# Reading a nanobody interface on a PqqD family protein

The surface our binder covers is a set of strands and connecting loops on a bacterial PqqD family protein, with aromatic and aliphatic side chains alongside charged and polar ones.

The target: MDPTQRYKINKEIVYREEDDGAFLFDPDSGNLKYMNPTGKETFLILKEKRDVGQAISHIHGQYPDVDQEQARKDVEIFLEQLKENGFISPQDNG

The starting nanobody: DVQLQASGGGSVQAGGSLRLSCVASQNKFINHIFGWYRQVPGSQRERVALITNNARDFAGSVEGRFTISRDNAKNSIYLQMNNLKPEDSAVYYCRADGSGLYWGQGTQVTVSS

Here is the predicted structure of the unmutated complex.
């Protein structure tokens, strides 16, 4: 995944905080994705219009005992799931 | 407003099964998240299972043992709980999330070892 890629949150996606995470809900499709605390944090970084590399660096900084390559893989899998389920779209970089 | 009536709780031995029902006062399943949460005294409510018109979600502790379904004609959702364990003992609440957040009354589930 291109580390400079940014993503936008698709229109009409509902975000709800839970005690142990959050979920995303698309009322048009009915798609639902529960996010644990790490996934919630990654999503909020994208909501601030930061790129994939910044999200990986932030997550790795929070969990420094996790191998950097493993952190990258985990973030990229999570973002691909959000994209495939219609919660985020690539933002045009020009 | 949505009114929710939960039922089906009770006592069962470990390994047993129970089926919880939640009846909604209005037909709002299409654009709403419905589901079940549970709470033991002194703890926060925890997510058990959610259902939408297109998706289902389960907490890891119950995945493979619980299923969730709906019957739109009866405005009802159901939680089938199989292979119950003592740690499943809790008050179970149904919840609707849409134009607002609505909770049903709790129903007690007690699993004896």
């Amino acid at each position: 995944m291109d580390p400079t890629q940014r993503y936008k949150i698709n229109k009409e996606i509902v975000y709800r905080e839970e005690d142990d995470g959050a979920f995303l809900f698309d009322p048009d499709s009915g798609n639902l994705k529960y996010m644990n605390p790490t996934g919630k944090e990654t999503f909020l970084i994208l909501k601030e219009k930061r790129d994939v590399g910044q999200a990986i660096s932030h997550i790795h900084g929070q969990y420094p005992d996790v191998d950097q390559e493993q952190a990258r893989k985990d973030v990229e899998i999570f973002l691909e799931q959000l994209k495939e389920n219609g919660f985020i779209s690539p933002q045009d970089n020009g | 407003d949505v009114q929710l009536q939960a039922s089906g709780g009770g006592s069962v031995q470990a390994g047993g099964s129970l089926r919880l029902s939640c009846v909604a006062s209005q037909n709002k399943f299409i654009n709403h998240i419905f589901g079940w949460y549970r709470q033991v005294p002194g703890s926060q409510r925890e997510r058990v299972a959610l259902i939408t018109n297109n998706a289902r979600d389960f907490a890891g502790s119950v995945e493979g043992r619980f299923t969730i379904s709906r019957d739109n004609a009866k405005n009802s959702i159901y939680l089938q709980m199989n292979n119950l364990k003592p740690e499943d003992s809790a008050v179970y609440y149904c919840r609707a999330d849409g134009s607002g957040l609505y909770w049903g009354q709790g129903t007690q589930v007690t699993v004896s070892s």

Residues are numbered sequentially along each chain, without an antibody scheme. Every structure and every verdict on binding here comes from computation, not measurement. Each trial makes one or two swaps in the template, the best binder so far, and is compared with it.

## CDR2 and the contact with target Arg16

Trial 1. Binder Ala55, in CDR2, only grazes target Gly30, Asn31 and Leu32. Would p.Ala55Asp be a gain or a loss for binding?

Prediction: A gain. Asp55 packs against target Asn31 and Leu32 and hydrogen-bonds to the Leu32 backbone, while binder Asp57 now meets target Tyr34. A short carboxylate seems well placed to accept a bond from this strand. The variant becomes the template.

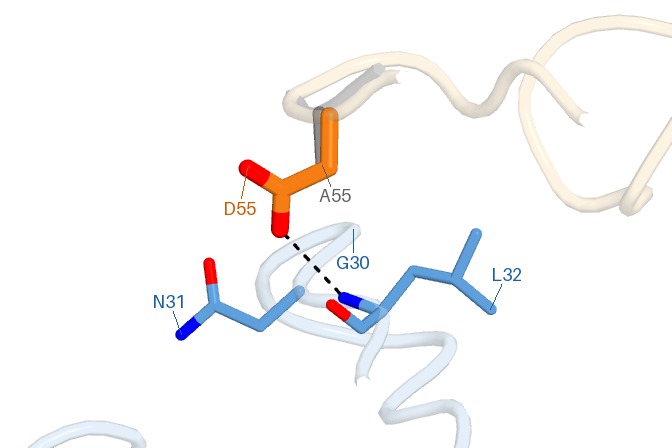
Here p.Ala55Asp is shown by target Gly30, Asn31 and Leu32, with the old side chain gray, the new one orange and the target blue. Each close-up shows one of several predicted models, with close polar atoms joined by dashes; some don't hold up in repeat predictions, and the text doesn't count them.

Trial 2. Binder Asn54 rests on target Gly30 and hydrogen-bonds to Asn31, while Asp97, in CDR3, forms a salt bridge with target Arg16. Does p.Asn54Lys + p.Asp97Val cost us anything in binding?

Prediction: Yes, binding is lost. The variant has no reliable pose from which to read contacts. Valine cannot form a salt bridge, but this pair alone cannot tell us which swap is responsible.

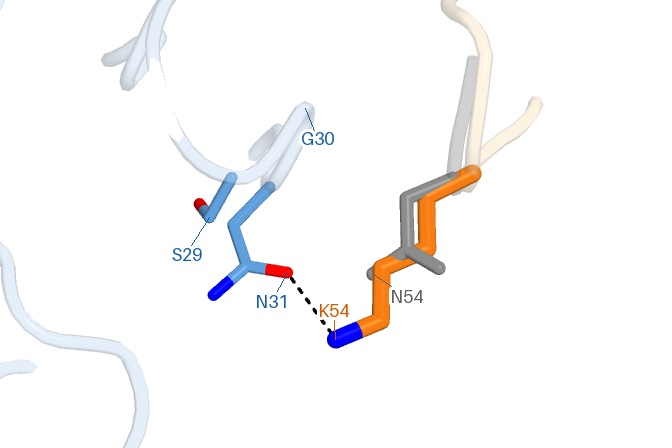
The p.Asn54Lys swap is shown by target Ser29, Gly30 and Asn31.

Trial 3. Binder Leu50, in CDR2, lies against target Phe23 and Leu32, and Asp97 pairs with Arg16. Does p.Leu50Gln + p.Asp97Ser make the association less stable?

Prediction: Yes, much less stable. Again the placement is uncertain. Putting an amide on a hydrophobic patch and removing a charge partner could both be costly.

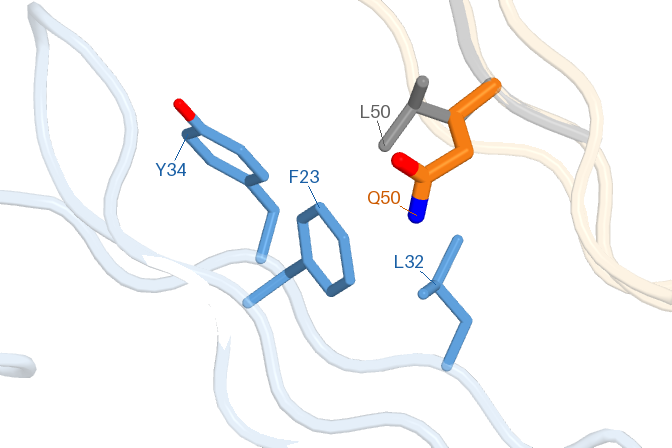
The p.Leu50Gln swap, laid onto the template's pose, is shown with target Phe23, Leu32 and Tyr34.

Trial 4. Now take the binder's bridge to target Arg16 by itself. Does the p.Asp97Val variant bind more tightly than the template?

Prediction: No, binding is weaker. No dependable pose emerges, but this swap alone is enough to hurt, probably because Arg16 loses its partner. It could also account for trial 2.

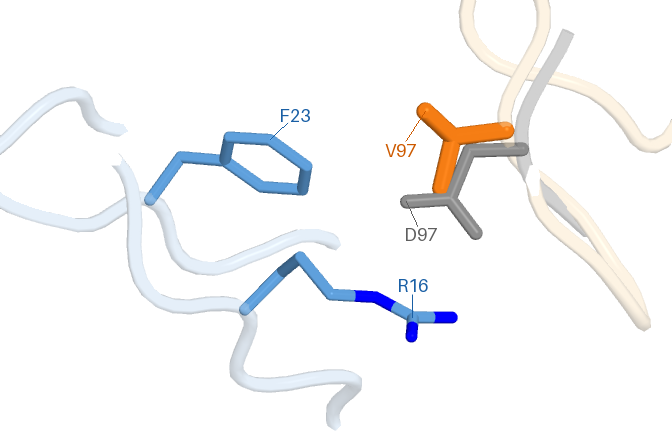
The p.Asp97Val swap is shown with target Arg16 and Phe23.

Trial 5. Binder Leu50 covers target Phe23 and Leu32, while Asp55 touches Asn31 and Leu32 and bonds to the latter's backbone. Will the target be bound less tightly after p.Leu50Phe + p.Asp55Glu?

Prediction: Yes, far less tightly. The model cannot place this variant with confidence. Both swaps keep the general chemistry but add size, so crowding at either site is plausible.

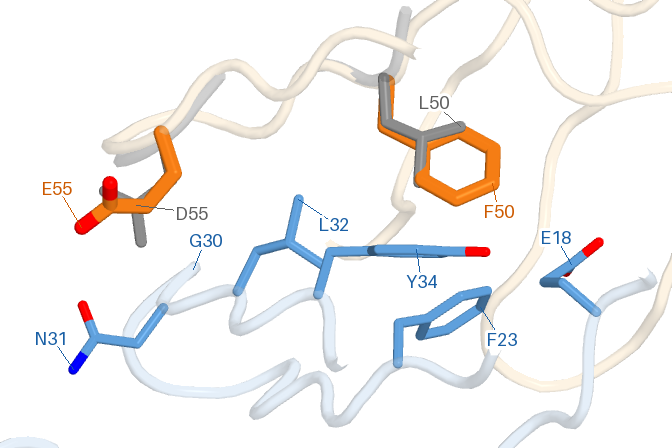
The swaps p.Leu50Phe + p.Asp55Glu are shown with target Glu18, Phe23, Leu32 and Tyr34 among their neighbors.

## The aromatic patch and surrounding loops

Trial 6. Binder Gly100, in CDR3, has no lasting contact with the target. Would p.Gly100Arg be a gain or a loss?

Prediction: Neither one. Arg100 finds no steady partner either, although binder Thr52 picks up packing on target Gly30. A charge with nothing to pair with apparently adds little, and we keep the template.

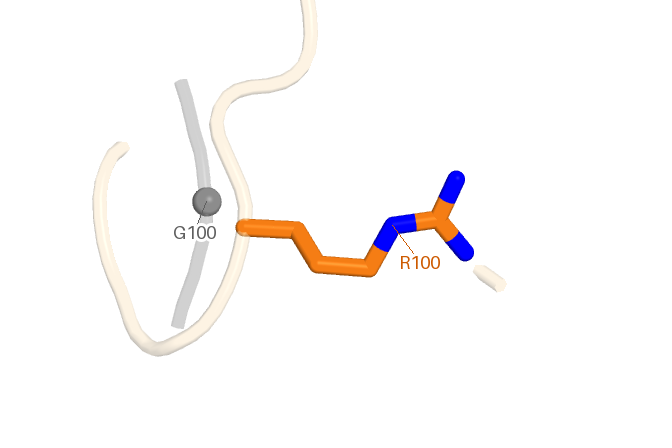
The p.Gly100Arg swap is shown with no target residue near enough to draw.

Trial 7. Binder Ile33, in CDR1, sits on target Phe23 and Phe25, and Asp57, in CDR2, sits on Tyr34. Does p.Ile33Leu + p.Asp57Asn cost us anything in binding?

Prediction: No, it gains a great deal. Both new residues keep the same partners. Elsewhere, binder Arg47 gains a backbone hydrogen bond with target Asp19, and Asn54 bonds to the backbone of target Ser29, though binder Glu46 comes near the like-charged Asp19.

Leucine's different branching may fit the rings better, and shedding a negative charge may help against an acidic target. We cannot divide the credit, and both swaps enter the template.

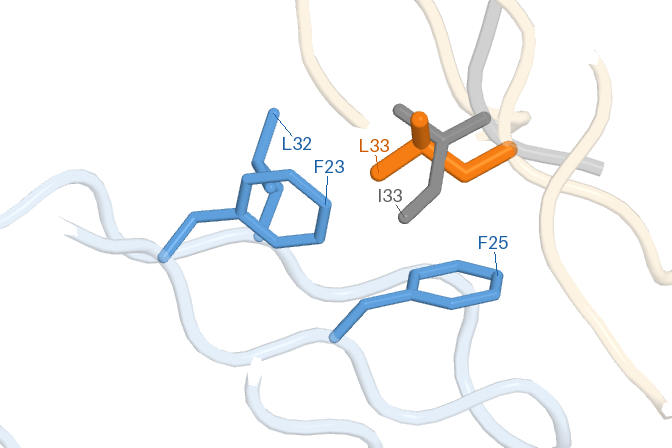
The p.Ile33Leu swap is shown with target Phe23, Phe25 and Leu32.

Trial 8. The binder's own Asn31, in CDR1, brushes target Phe25 and Pro27, while Asp97 both packs and pairs with Arg16. Does p.Asn31Phe + p.Asp97Glu make the association less stable?

Prediction: Yes, far less stable. Phe31 makes no steady contact, and Glu97 keeps the salt bridge without the packing. Binder His32 now reaches target Phe25 and Pro27, and Thr52 reaches Gly30, but the new bonds to Asp19 and Ser29 disappear. Either swap may have shifted the fit, so keeping a salt bridge does not guarantee the outcome.

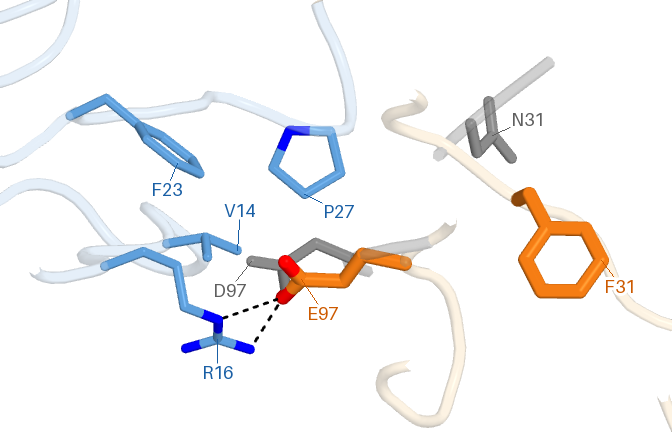
The swaps p.Asn31Phe + p.Asp97Glu are shown with target Val14, Arg16, Phe23 and Pro27.

Trial 9. Binder Asn54 touches target Gly30 and hydrogen-bonds to Asn31 and the Ser29 backbone, while Gly98, in CDR3, has no steady partner. Does the p.Asn54Lys + p.Gly98Lys variant bind more tightly than the template?

Prediction: Yes, it binds more tightly. Lys54 gives up the Ser29 bond but keeps the one to target Asn31 and packs on Gly30 and Asn31. Lys98 reaches target Pro27, and binder Thr52 adds packing on Gly30.

Lysine's long aliphatic stem can supply surface contact, and its charge may suit the acidic target. Neither swap is tested alone, but Lys54, also present in trial 2, is evidently tolerable in this setting. Both are carried forward.

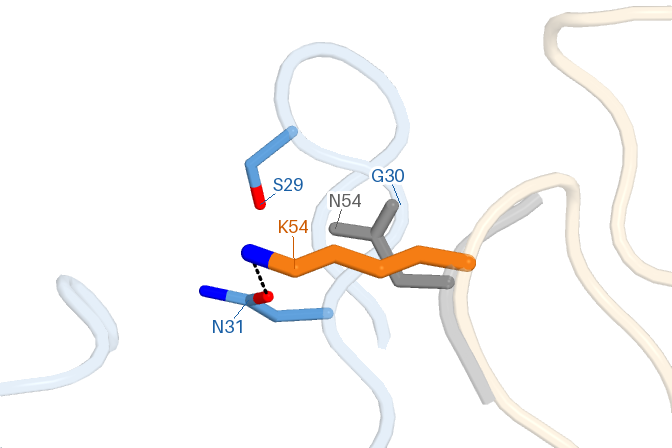
The p.Asn54Lys swap is shown by target Ser29, Gly30 and Asn31.

## CDR3, CDR2 and the strands they face

Trial 10. Binder Asn53, in CDR2, skims target Ser29 and Gly30, and Asp97 holds Arg16. Will the target be bound less tightly after p.Asn53Arg + p.Asp97Pro?

Prediction: Yes, much less tightly. Arg53 bonds to the backbone of target Asp28 and Ser29, but Pro97 offers Arg16 only a backbone hydrogen bond. The bridge from binder Arg95 to target Glu18 goes too, as does packing by Thr52 and Lys98. The new bonds seem a poor trade for two salt bridges, and proline may distort CDR3.

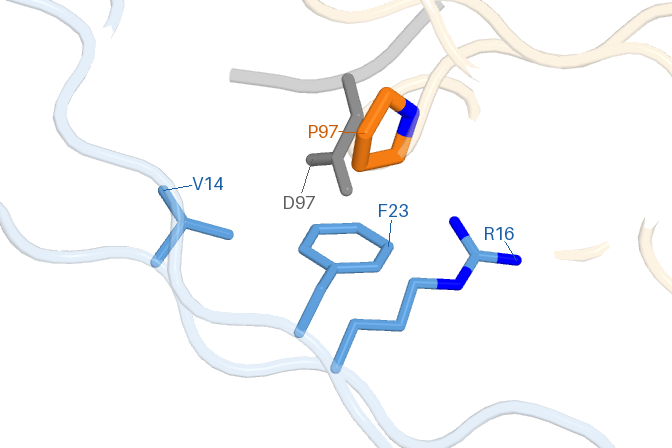
The p.Asp97Pro swap is shown with target Val14, Arg16 and Phe23.

Trial 11. In the present template, binder Asp97 still packs and pairs with target Arg16. Would p.Asp97Val be a gain or a loss here?

Prediction: A loss. Val97 makes only glancing contact with target Val14, Arg16 and Phe23, and binder Arg95 now lies close to Arg16. This suggests that aspartate both attracts the target's arginine and offsets repulsion between two positive charges.

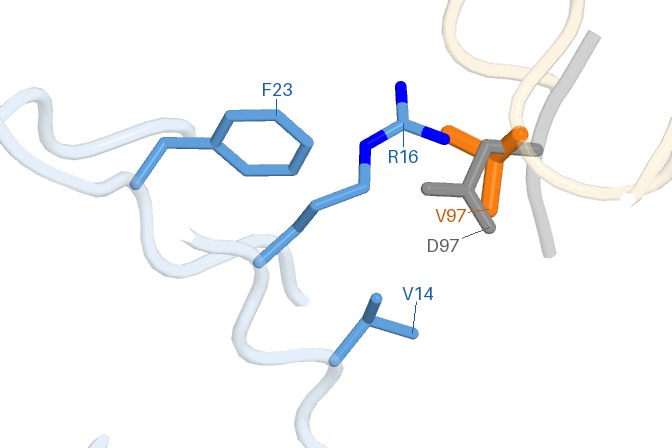
The p.Asp97Val swap is shown with target Val14, Arg16 and Phe23.

Trial 12. Binder Thr52, in CDR2, nestles against target Phe25, Gly30 and Leu32 and bonds to the Gly30 backbone. Arg95, in CDR3, bridges to target Glu18. Does p.Thr52Arg + p.Arg95His cost us anything in binding?

Prediction: Yes, a great deal is lost. There is no trustworthy pose to inspect. Arginine may be too large for threonine's niche, and histidine, shorter and mostly neutral, is probably a poor partner for Glu18.

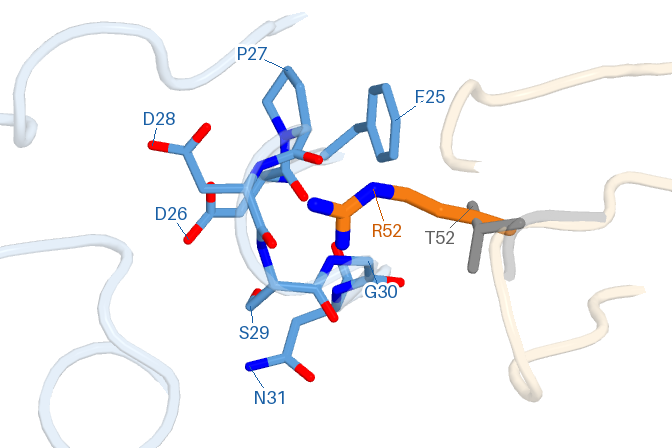
The p.Thr52Arg swap, laid onto the template's pose, is shown with the target stretch from Phe25 to Asn31.

Trial 13. Binder Ser99, in CDR3, makes no consistent target contact. Does p.Ser99Lys make the association less stable?

Prediction: No, stability is about the same. Lys99 merely brushes target Arg16. Like position 100, this site seems peripheral, and the template keeps its serine.

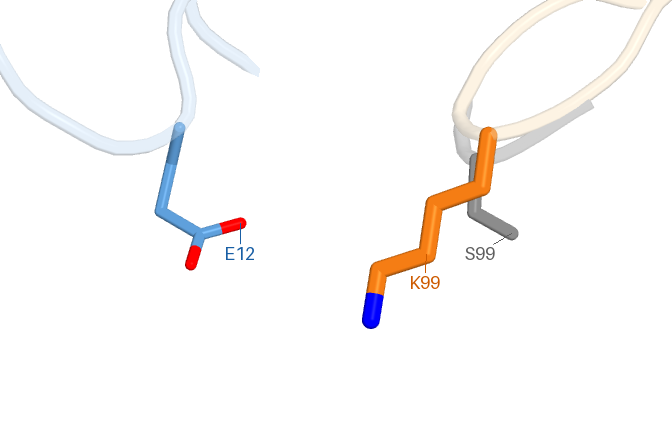
The p.Ser99Lys swap is shown with target Glu12.

Trial 14. Binder Asp55 packs on target Leu32 and bonds to its backbone, while Asp97 pairs with Arg16. Does the p.Asp55Gly + p.Asp97Val variant bind more tightly than the template?

Prediction: No, binding is far weaker. Gly55 loses steady contact, and Val97 has just a backbone hydrogen bond to target Arg16, which again lies near binder Arg95. New packing of Lys54 on target Ser29 does not compensate. The drop exceeds that for p.Asp97Val alone, supporting a separate contribution from Asp55.

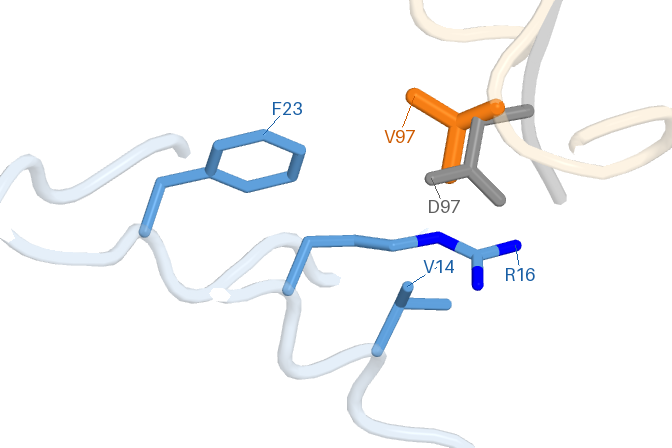
The p.Asp97Val swap is shown with target Val14, Arg16 and Phe23.

Trial 15. Binder Leu50 contacts target Phe23 and Leu32, and Asn57 contacts Tyr34. Will the target be bound less tightly after p.Leu50Tyr + p.Asn57Leu?

Prediction: Yes, far less tightly. Yet Tyr50 keeps both partners, adds target Tyr34 and hydrogen-bonds to Glu18, while Leu57 packs on Leu32 and Tyr34. These contacts do not explain the result. A ring at position 50 may strain the fit, as suspected in trial 5, but it never appears without a second swap.

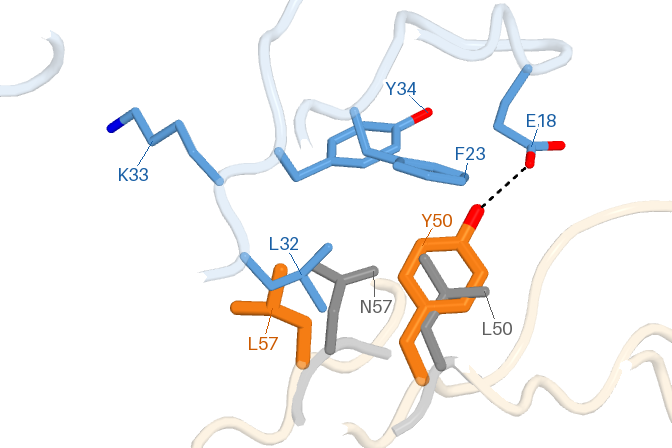
The swaps p.Leu50Tyr + p.Asn57Leu are shown with target Glu18, Phe23, Leu32, Lys33 and Tyr34.

Trial 16. Binder Arg95 pairs with target Glu18, and Leu101, in CDR3, lightly touches Arg16. Would p.Arg95Ser + p.Leu101Phe be a gain or a loss?

Prediction: A large loss. Phe101 packs on target Arg16, but Ser95 has no steady partner and binder Lys98 leaves Pro27. The missing Glu18 bridge is the likeliest cause, though the swaps are not separated.

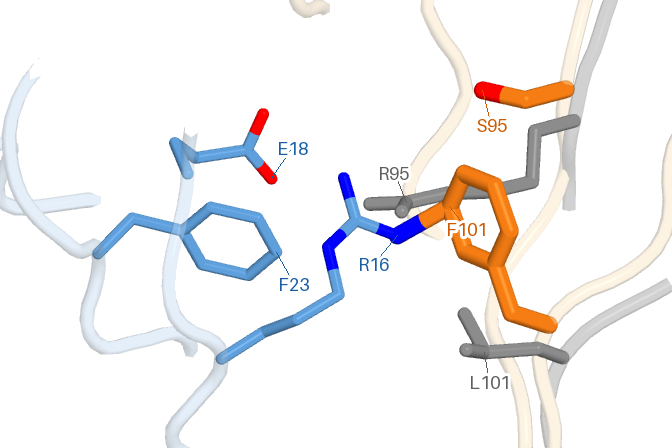
The swaps p.Arg95Ser + p.Leu101Phe are shown with target Arg16, Glu18 and Phe23.

## What this surface asks of a binder

The best design comes from trial 9 and carries p.Ile33Leu + p.Asn54Lys + p.Ala55Asp + p.Asp57Asn + p.Gly98Lys. It is predicted to bind far better than the start, with moderate confidence in the modelled interface.

Its sequence: DVQLQASGGGSVQAGGSLRLSCVASQNKFINHLFGWYRQVPGSQRERVALITNKDRNFAGSVEGRFTISRDNAKNSIYLQMNNLKPEDSAVYYCRADKSGLYWGQGTQVTVSS

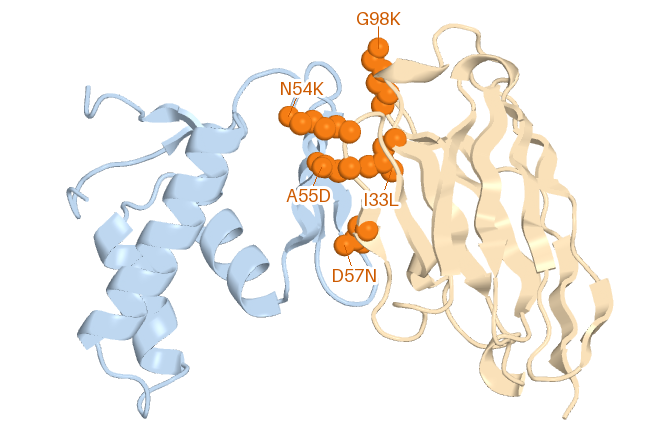
The whole final complex is shown with the target pale blue, the binder pale orange and the side chains that differ from the start as orange spheres.

The predictions favor aliphatic side chains of moderate size over target Phe23, Phe25 and Leu32, supplied by binder Leu33 and Leu50. Small polar residues suit the adjoining backbone: binder Thr52 bonds to target Gly30, and Asp55 to Leu32. They also favor two complementary charge pairs, binder Asp97 with target Arg16 and binder Arg95 with target Glu18. Asp55 and Asp97 have the most direct support, from single swaps.

Around this core, binder Lys54 meets target Gly30 and Asn31, Lys98 meets Pro27, and Asn57 meets Tyr34, though each arrived as half of a pair. The untested framework contributes too, with binder Tyr37 bonding to target Glu18 and Arg47 engaging Asp19, Asp20 and Tyr34.

The predictions argue against removing either CDR3 salt bridge and, less certainly, against bulk at positions 50 and 52, glutamine at 50, or lengthening either aspartate to glutamate. Extra positive charge at 99 or 100 brings no computed benefit.